# Designing a minibinder against a MoaD/ThiS family protein

The target, a MoaD/ThiS family protein from a Gammaproteobacteria bacterium: MQVAVTGLLCTAVNGAASINIEADTIRELLRKLVERYPKFEPLLDAGVAVVINGEIFRDNWSEPIPAGAEVVLMPRIQGG

The starting binder, a helical protein of 81 residues: SPSAATDRAFAEIIDEQLAELQRIVDAAGDDDALADRRILRFLDEHVGGNRRLIRVHARKVREVRNPRLRRRVQAQLRRFQ

Computed backbone of the complex, before any changes:
């Protein structure tokens, strides 16, 4: 599946707007992202929101990712 | 549709971003240059690199009632369009 990245997260993937990666859950997705792009680790530690088919997840990393889902990773706003 | 649902999710997140941008502008006081630098940094860190998010942000900003916030954010968003 294609995963879009925004803002500061783009720096971890050399300025790309999206990447191709397969995962069955948010936890697996984030683990694979750090494995492929180690620079994600501190950015994920700072906080991210995951948008899956228009549903926003800020935790609950066991959430399944449907086949063909539209996925966007965004930095979280501190204090929000 | 999934595309419409994603735009609604973006709009929700952008409401949170605009609330933070309001705090940033208020903290700068009357110093427009400081406000502009902080707005640009915020947009670069949260919005840059995604054309769809930038478009939804621009649409939401047009609806902002505070004229100083609206004008300053619109000016910086142009750098991403």
């Amino acid at each position: 599946m294609q995963v879009a990245v925004t803002g500061l997260l783009c720096t971890a993937v050399n300025g790309a707007a999206s990447i191709n990666i397969e995962a069955d859950t948010i936890r697996e997705l984030l683990r694979k992202l750090v494995e492929r792009y180690p620079k994600f680790e501190p950015l994920l530690d700072a906080g991210v929101a995951v948008v899956i088919n228009g549903e926003i997840f800020r935790d609950n990393w066991s959430e399944p990712i449907p086949a063909g889902a539209e996925v966007v990773l965004m930095p979280r706003i501190q204090g929000g | 549709s999934p595309s419409a649902a994603t735009d609604r999710a973006f709009a929700e997140i952008i409401d949170e971003q605009l609330a933070e941008l309001q705090r940033i502008v208020d903290a700068a006081g009357d110093d427009d240059a400081l406000a502009d630098r902080r707005i640009l940094r915020f947009l670069d860190e949260h919005v840059g690199g995604n054309r769809r998010l930038i478009r939804v942000h621009a649409r939401k900003v047009r609806e902002v009632r505070n004229p100083r916030l609206r004008r300053r954010v619109q000016a910086q968003l142009r750098r991403f369009q």

The site combined a hydrophobic patch (target I56, V72, M74, P75 and I77), charged side chains (target R58 and E70) and accessible backbone (target G7 and L8). Binder helix 1 lay across the patch, while helix 2, the following loop and helix 3 reached the region around target T6 to L8.

All structures and binding outcomes here came from computational prediction, and none was measured experimentally. Each mutant was made from, and compared with, the best binder so far, called the working design.

## Helices 1 and 3

A9V enlarged a helix 1 alanine that sat against target G54 and I56. It was predicted to impair binding severely. No reliable bound arrangement emerged, suggesting that the space was too tight for a branched side chain.

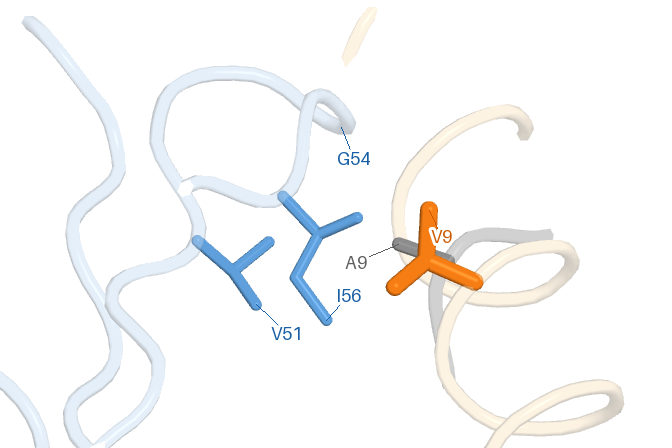
A9V beside target V51, G54 and I56, with the old side chain gray, the new one orange and target residues blue. Throughout, dashed lines are the polar contacts of just the one model drawn; a bond that most other predictions lack is treated as absent in the text.

A58Q altered a helix 3 position with no lasting target contact. The mutation was predicted to be neutral. Glutamine did not engage the target either, which probably explained the indifference.

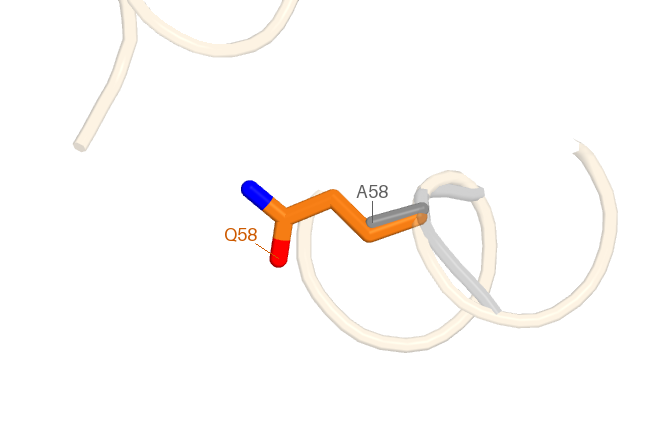
A58Q, with no target residue close enough to draw.

A9F put an aromatic ring in place of the alanine facing target G54 and I56. This was predicted to be strongly deleterious, and the complex could not be modelled with confidence. Together with valine, it suggested a size limit: alanine probably let helix 1 approach the target closely, whereas larger groups held it away.

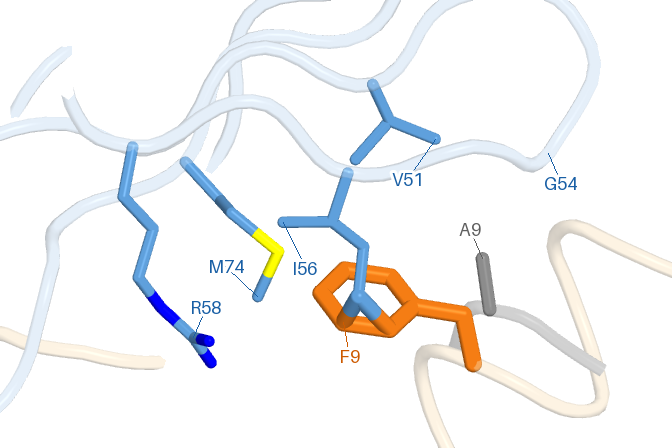
A9F with target V51, G54, I56, R58 and M74.

## The end of helix 2 and its loop

H46K replaced the helix 2 histidine that rested against target P75. Binding was predicted to be greatly impaired. Lysine hydrogen-bonded to the backbone of target R76, but the P75 contact disappeared, as did the packing of binder T6 against target E70. A flexible, charged chain was apparently a poor substitute for a compact ring lying against proline.

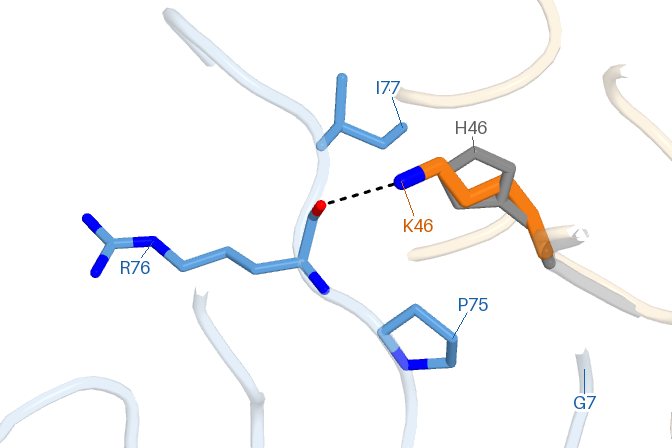
H46K with target G7, P75, R76 and I77.

The next mutant combined V47N, G48Y and G49M at the helix 2 exit. Binder V47 had grazed target G7, binder G48 had shared a backbone hydrogen bond with it, and binder G49 had brushed target V5, C10 and A17. The combination was predicted to be highly deleterious.

Binder N47 still only grazed target G7, while Y48 kept the hydrogen bond and leaned against that glycine, and M49 met target C10. These added contacts did not explain the loss. Glycine permits backbone angles that other residues resist, so the loop may have been strained, but no single mutation could be blamed.

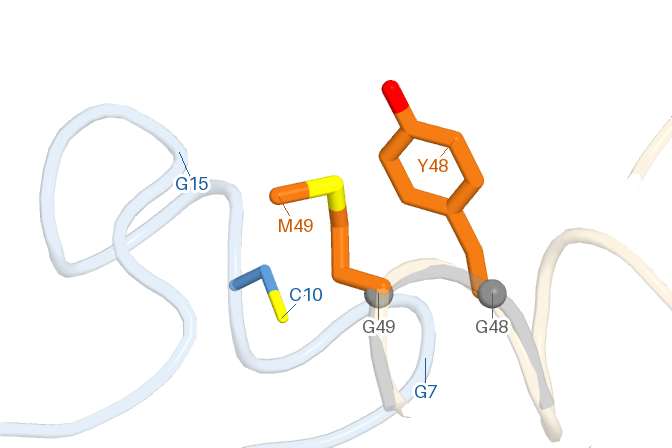
G48Y and G49M with target G7, C10 and G15.

## Around target E70, M74 and I77

P2R changed the start of helix 1, where proline lightly touched target N53 and E70. It was predicted to leave binding essentially unchanged. Arginine lay against both residues and hydrogen-bonded to the backbone of target G68. At an exposed chain end, such contacts may barely repay the cost of immobilizing a long side chain.

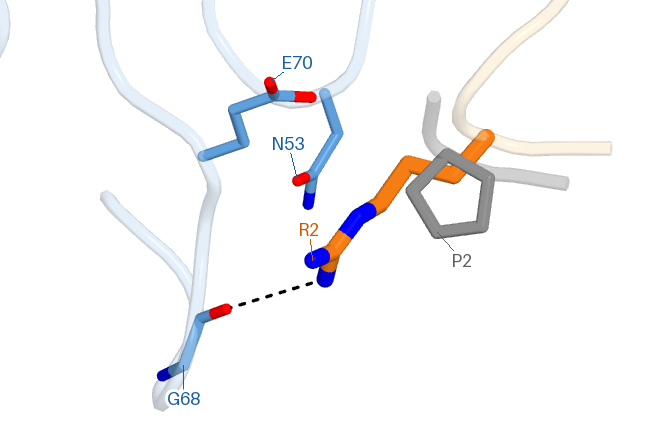
P2R with target N53, G68 and E70.

Q17Y, L53F and Q76R were introduced together. In the binder, Q17 on helix 1 had contacted target I77, L53 on helix 3 had contacted target T6 and M74, and Q76 on helix 4 had no stable partner. This mutant was predicted to improve binding and became the working design.

Binder Y17 retained the I77 contact and added a hydrogen bond to the backbone of target P75. Binder F53 kept leucine's partners, and binder R76 stayed out of contact. Elsewhere, binder A9 now reached target V51, and binder N50 hydrogen-bonded to the backbone of target V5. The aromatic rings may have filled the interface more snugly, although the gain belonged to the set as a whole.

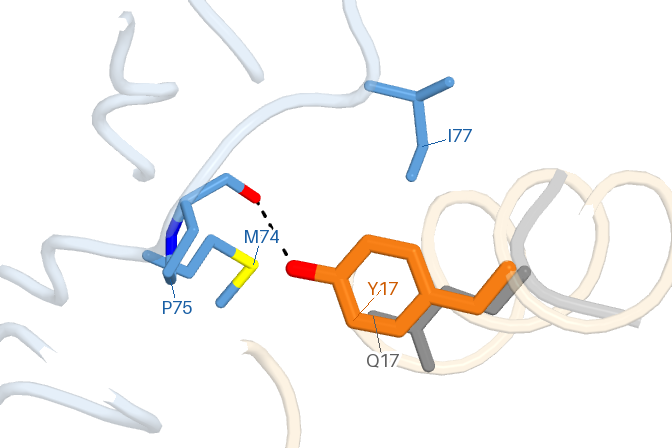
Q17Y with target M74, P75 and I77.

L43F enlarged a helix 2 leucine that made no persistent target contact. It was predicted to impair binding. Phenylalanine made none either, so the cause was unclear, though the ring may have disturbed the binder's own packing.

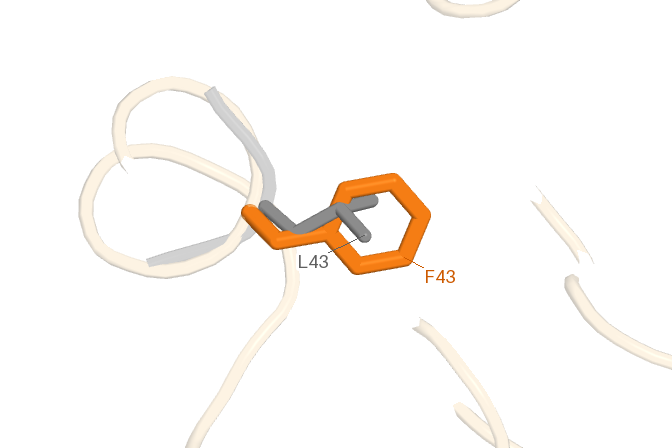
L43F, with no target residue near enough to show.

F10L removed the helix 1 ring that lay against target V72 and M74. The predicted effect was neutral, and F10 stayed. Leucine reached the same partners, while binder N50 gained packing and a hydrogen bond with target A17, the latter to its backbone. This spot seemed to need hydrophobic bulk without requiring an aromatic ring.

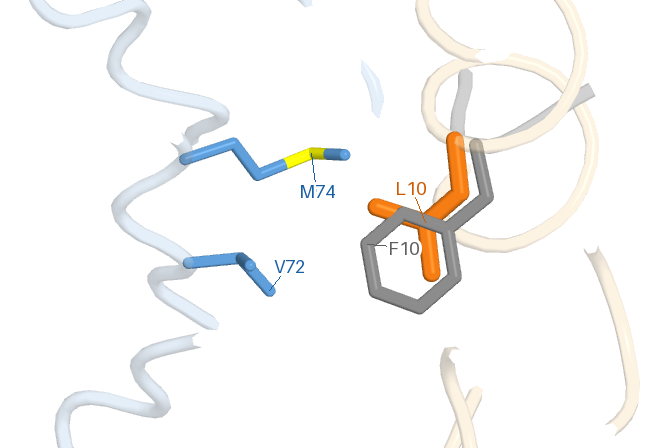
F10L with target V72 and M74.

Y17A trimmed the tyrosine that touched target I77 and hydrogen-bonded to target P75. This was predicted to be neutral, and the working design kept Y17. Alanine lost the bond and only skimmed I77. Binder A9 lost its contact with target V51, while binder H46 gained one with target I77, perhaps compensating. Tyrosine therefore appeared dispensable, and was unlikely to explain the earlier gain alone.

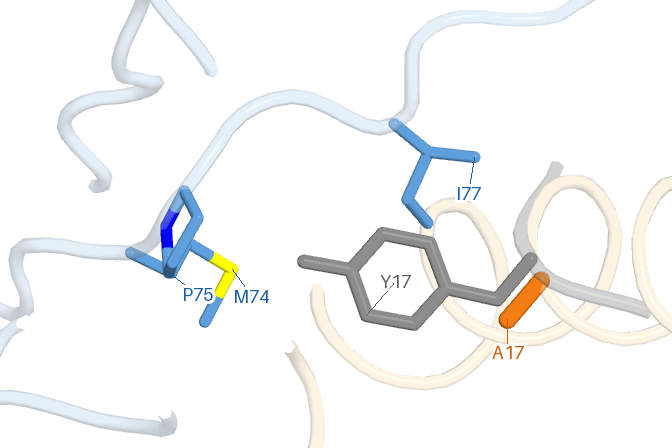
Y17A with target M74, P75 and I77.

## Target R58, target P75 and the binder's periphery

R59A shortened a helix 3 arginine that had no regular partner on the target. The mutation was predicted to be beneficial and was carried forward. Alanine also made no contact, leaving the gain unexplained by the interface. Its preference for helices, or reduced crowding of positive charge in this arginine-rich segment, might have helped.

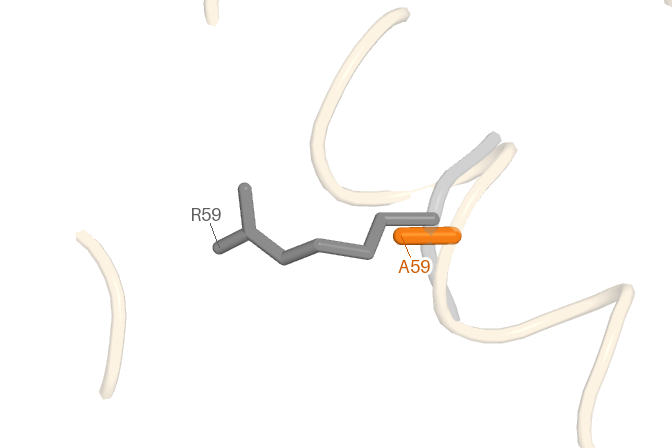
R59A, with no target residue within drawing range.

E16K reversed the charge of the helix 1 glutamate that formed a salt bridge with target R58. It was predicted to be deleterious. Lysine only brushed target R58 and I77, although binder H46 gained a contact with I77. Exchanging attraction for repulsion was the likely cost.

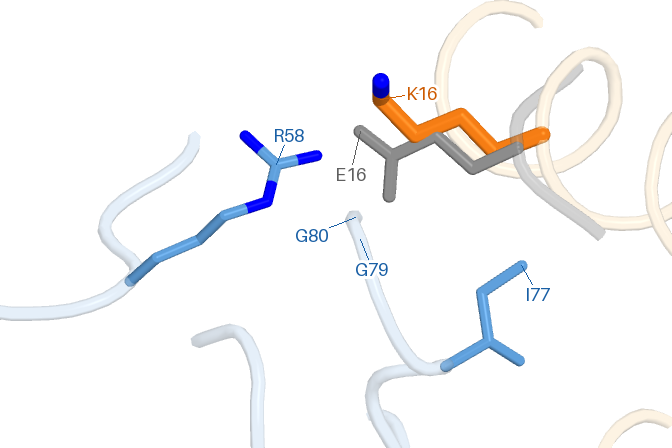
E16K with target R58, I77, G79 and G80.

L34D placed a charge on helix 2 where leucine had no consistent target contact. The prediction was for little change in binding. Aspartate also stayed clear of the target, and the fold apparently accommodated it.

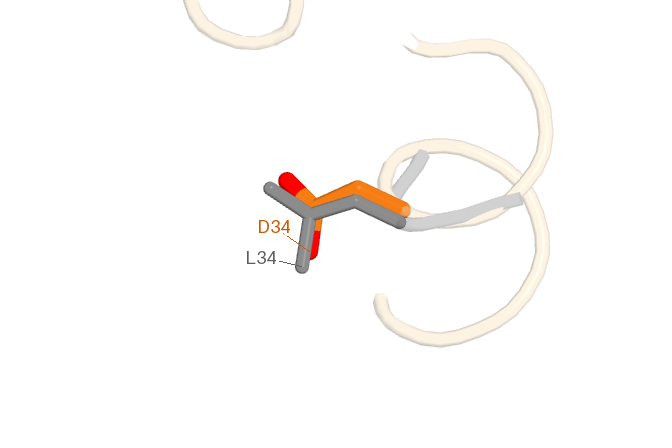
L34D, with no target residue close enough to appear.

Q81L changed the binder's C-terminal residue, which had no settled contact with the target. It was predicted to be neutral. Leucine found no partner, so its hydrophobicity presumably had nothing to contribute.

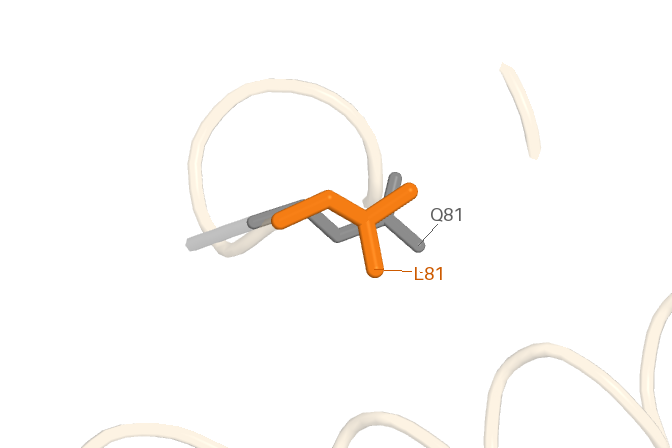
Q81L, with no target residue near enough to draw.

H46E substituted an acid for the histidine against target P75. This was predicted to impair binding sharply. Glutamate made only glancing contact with target T6, G7, P75 and R76, and binder N50 lost its hydrogen bond to target V5. Since lysine had also fared badly, the position probably depended on histidine's shape and fit more than on either charge.

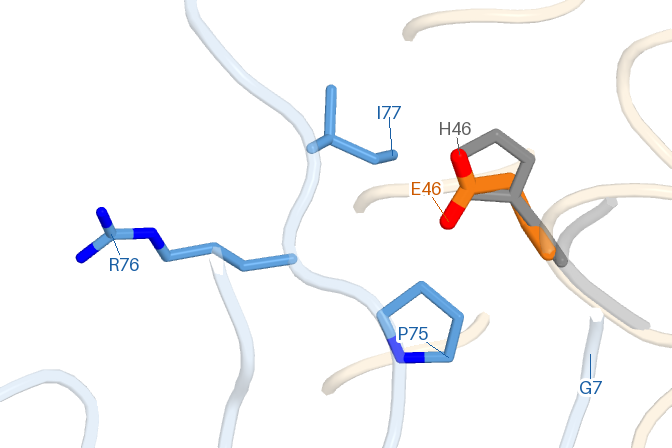
H46E with target G7, P75, R76 and I77.

H57F replaced a helix 3 histidine that lacked sustained target contact. It was predicted to improve binding and joined the working design. Phenylalanine made no such contact either, so any benefit was presumably indirect, perhaps through firmer packing within the binder.

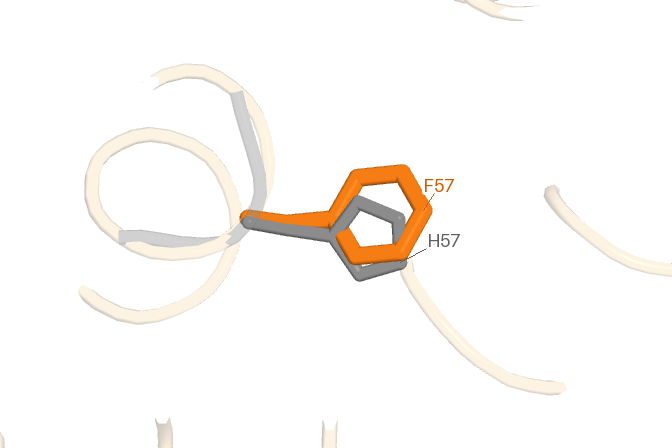
H57F, with no target residue in range to show.

## The whole interface

The best design carried Q17Y, L53F, H57F, R59A and Q76R. It was predicted to bind far better than the starting binder, with a confidently modelled interface.

Its sequence: SPSAATDRAFAEIIDEYLAELQRIVDAAGDDDALADRRILRFLDEHVGGNRRFIRVFAAKVREVRNPRLRRRVQARLRRFQ

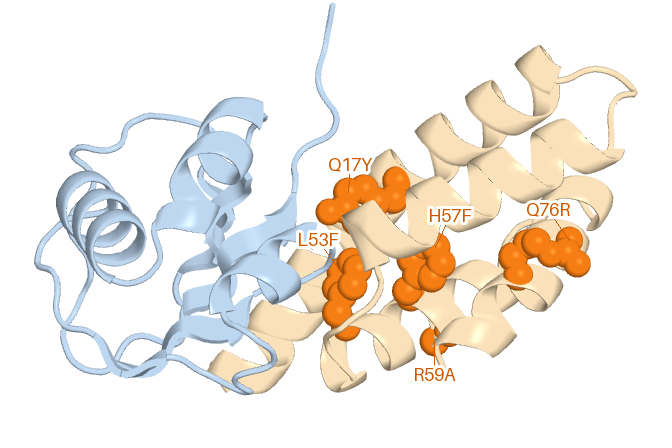
The final complex, with the target pale blue, the binder pale orange and side chains that differ from the start as orange spheres.

Against this target, the predictions favored a small residue at binder position 9, facing target V51, G54 and I56, and phenylalanine or leucine at 10, facing target V72 and M74. They favored histidine at 46 against target P75, and glutamate at 16 opposite target R58. Binder I13, F42 and F53 extended the hydrophobic surface, while position 17 accepted tyrosine or alanine.

Binder E45, G48 and N50 hydrogen-bonded to the target backbone, and binder T6 and R52 engaged target E70, though none was mutated alone. Away from the interface, the predictions preferred F57 and A59 in the binder.

The changes to avoid, by these predictions, were added bulk at binder position 9, lysine or glutamate at 46, a positive charge at 16, phenylalanine at 43, and the combined replacement of V47, G48 and G49.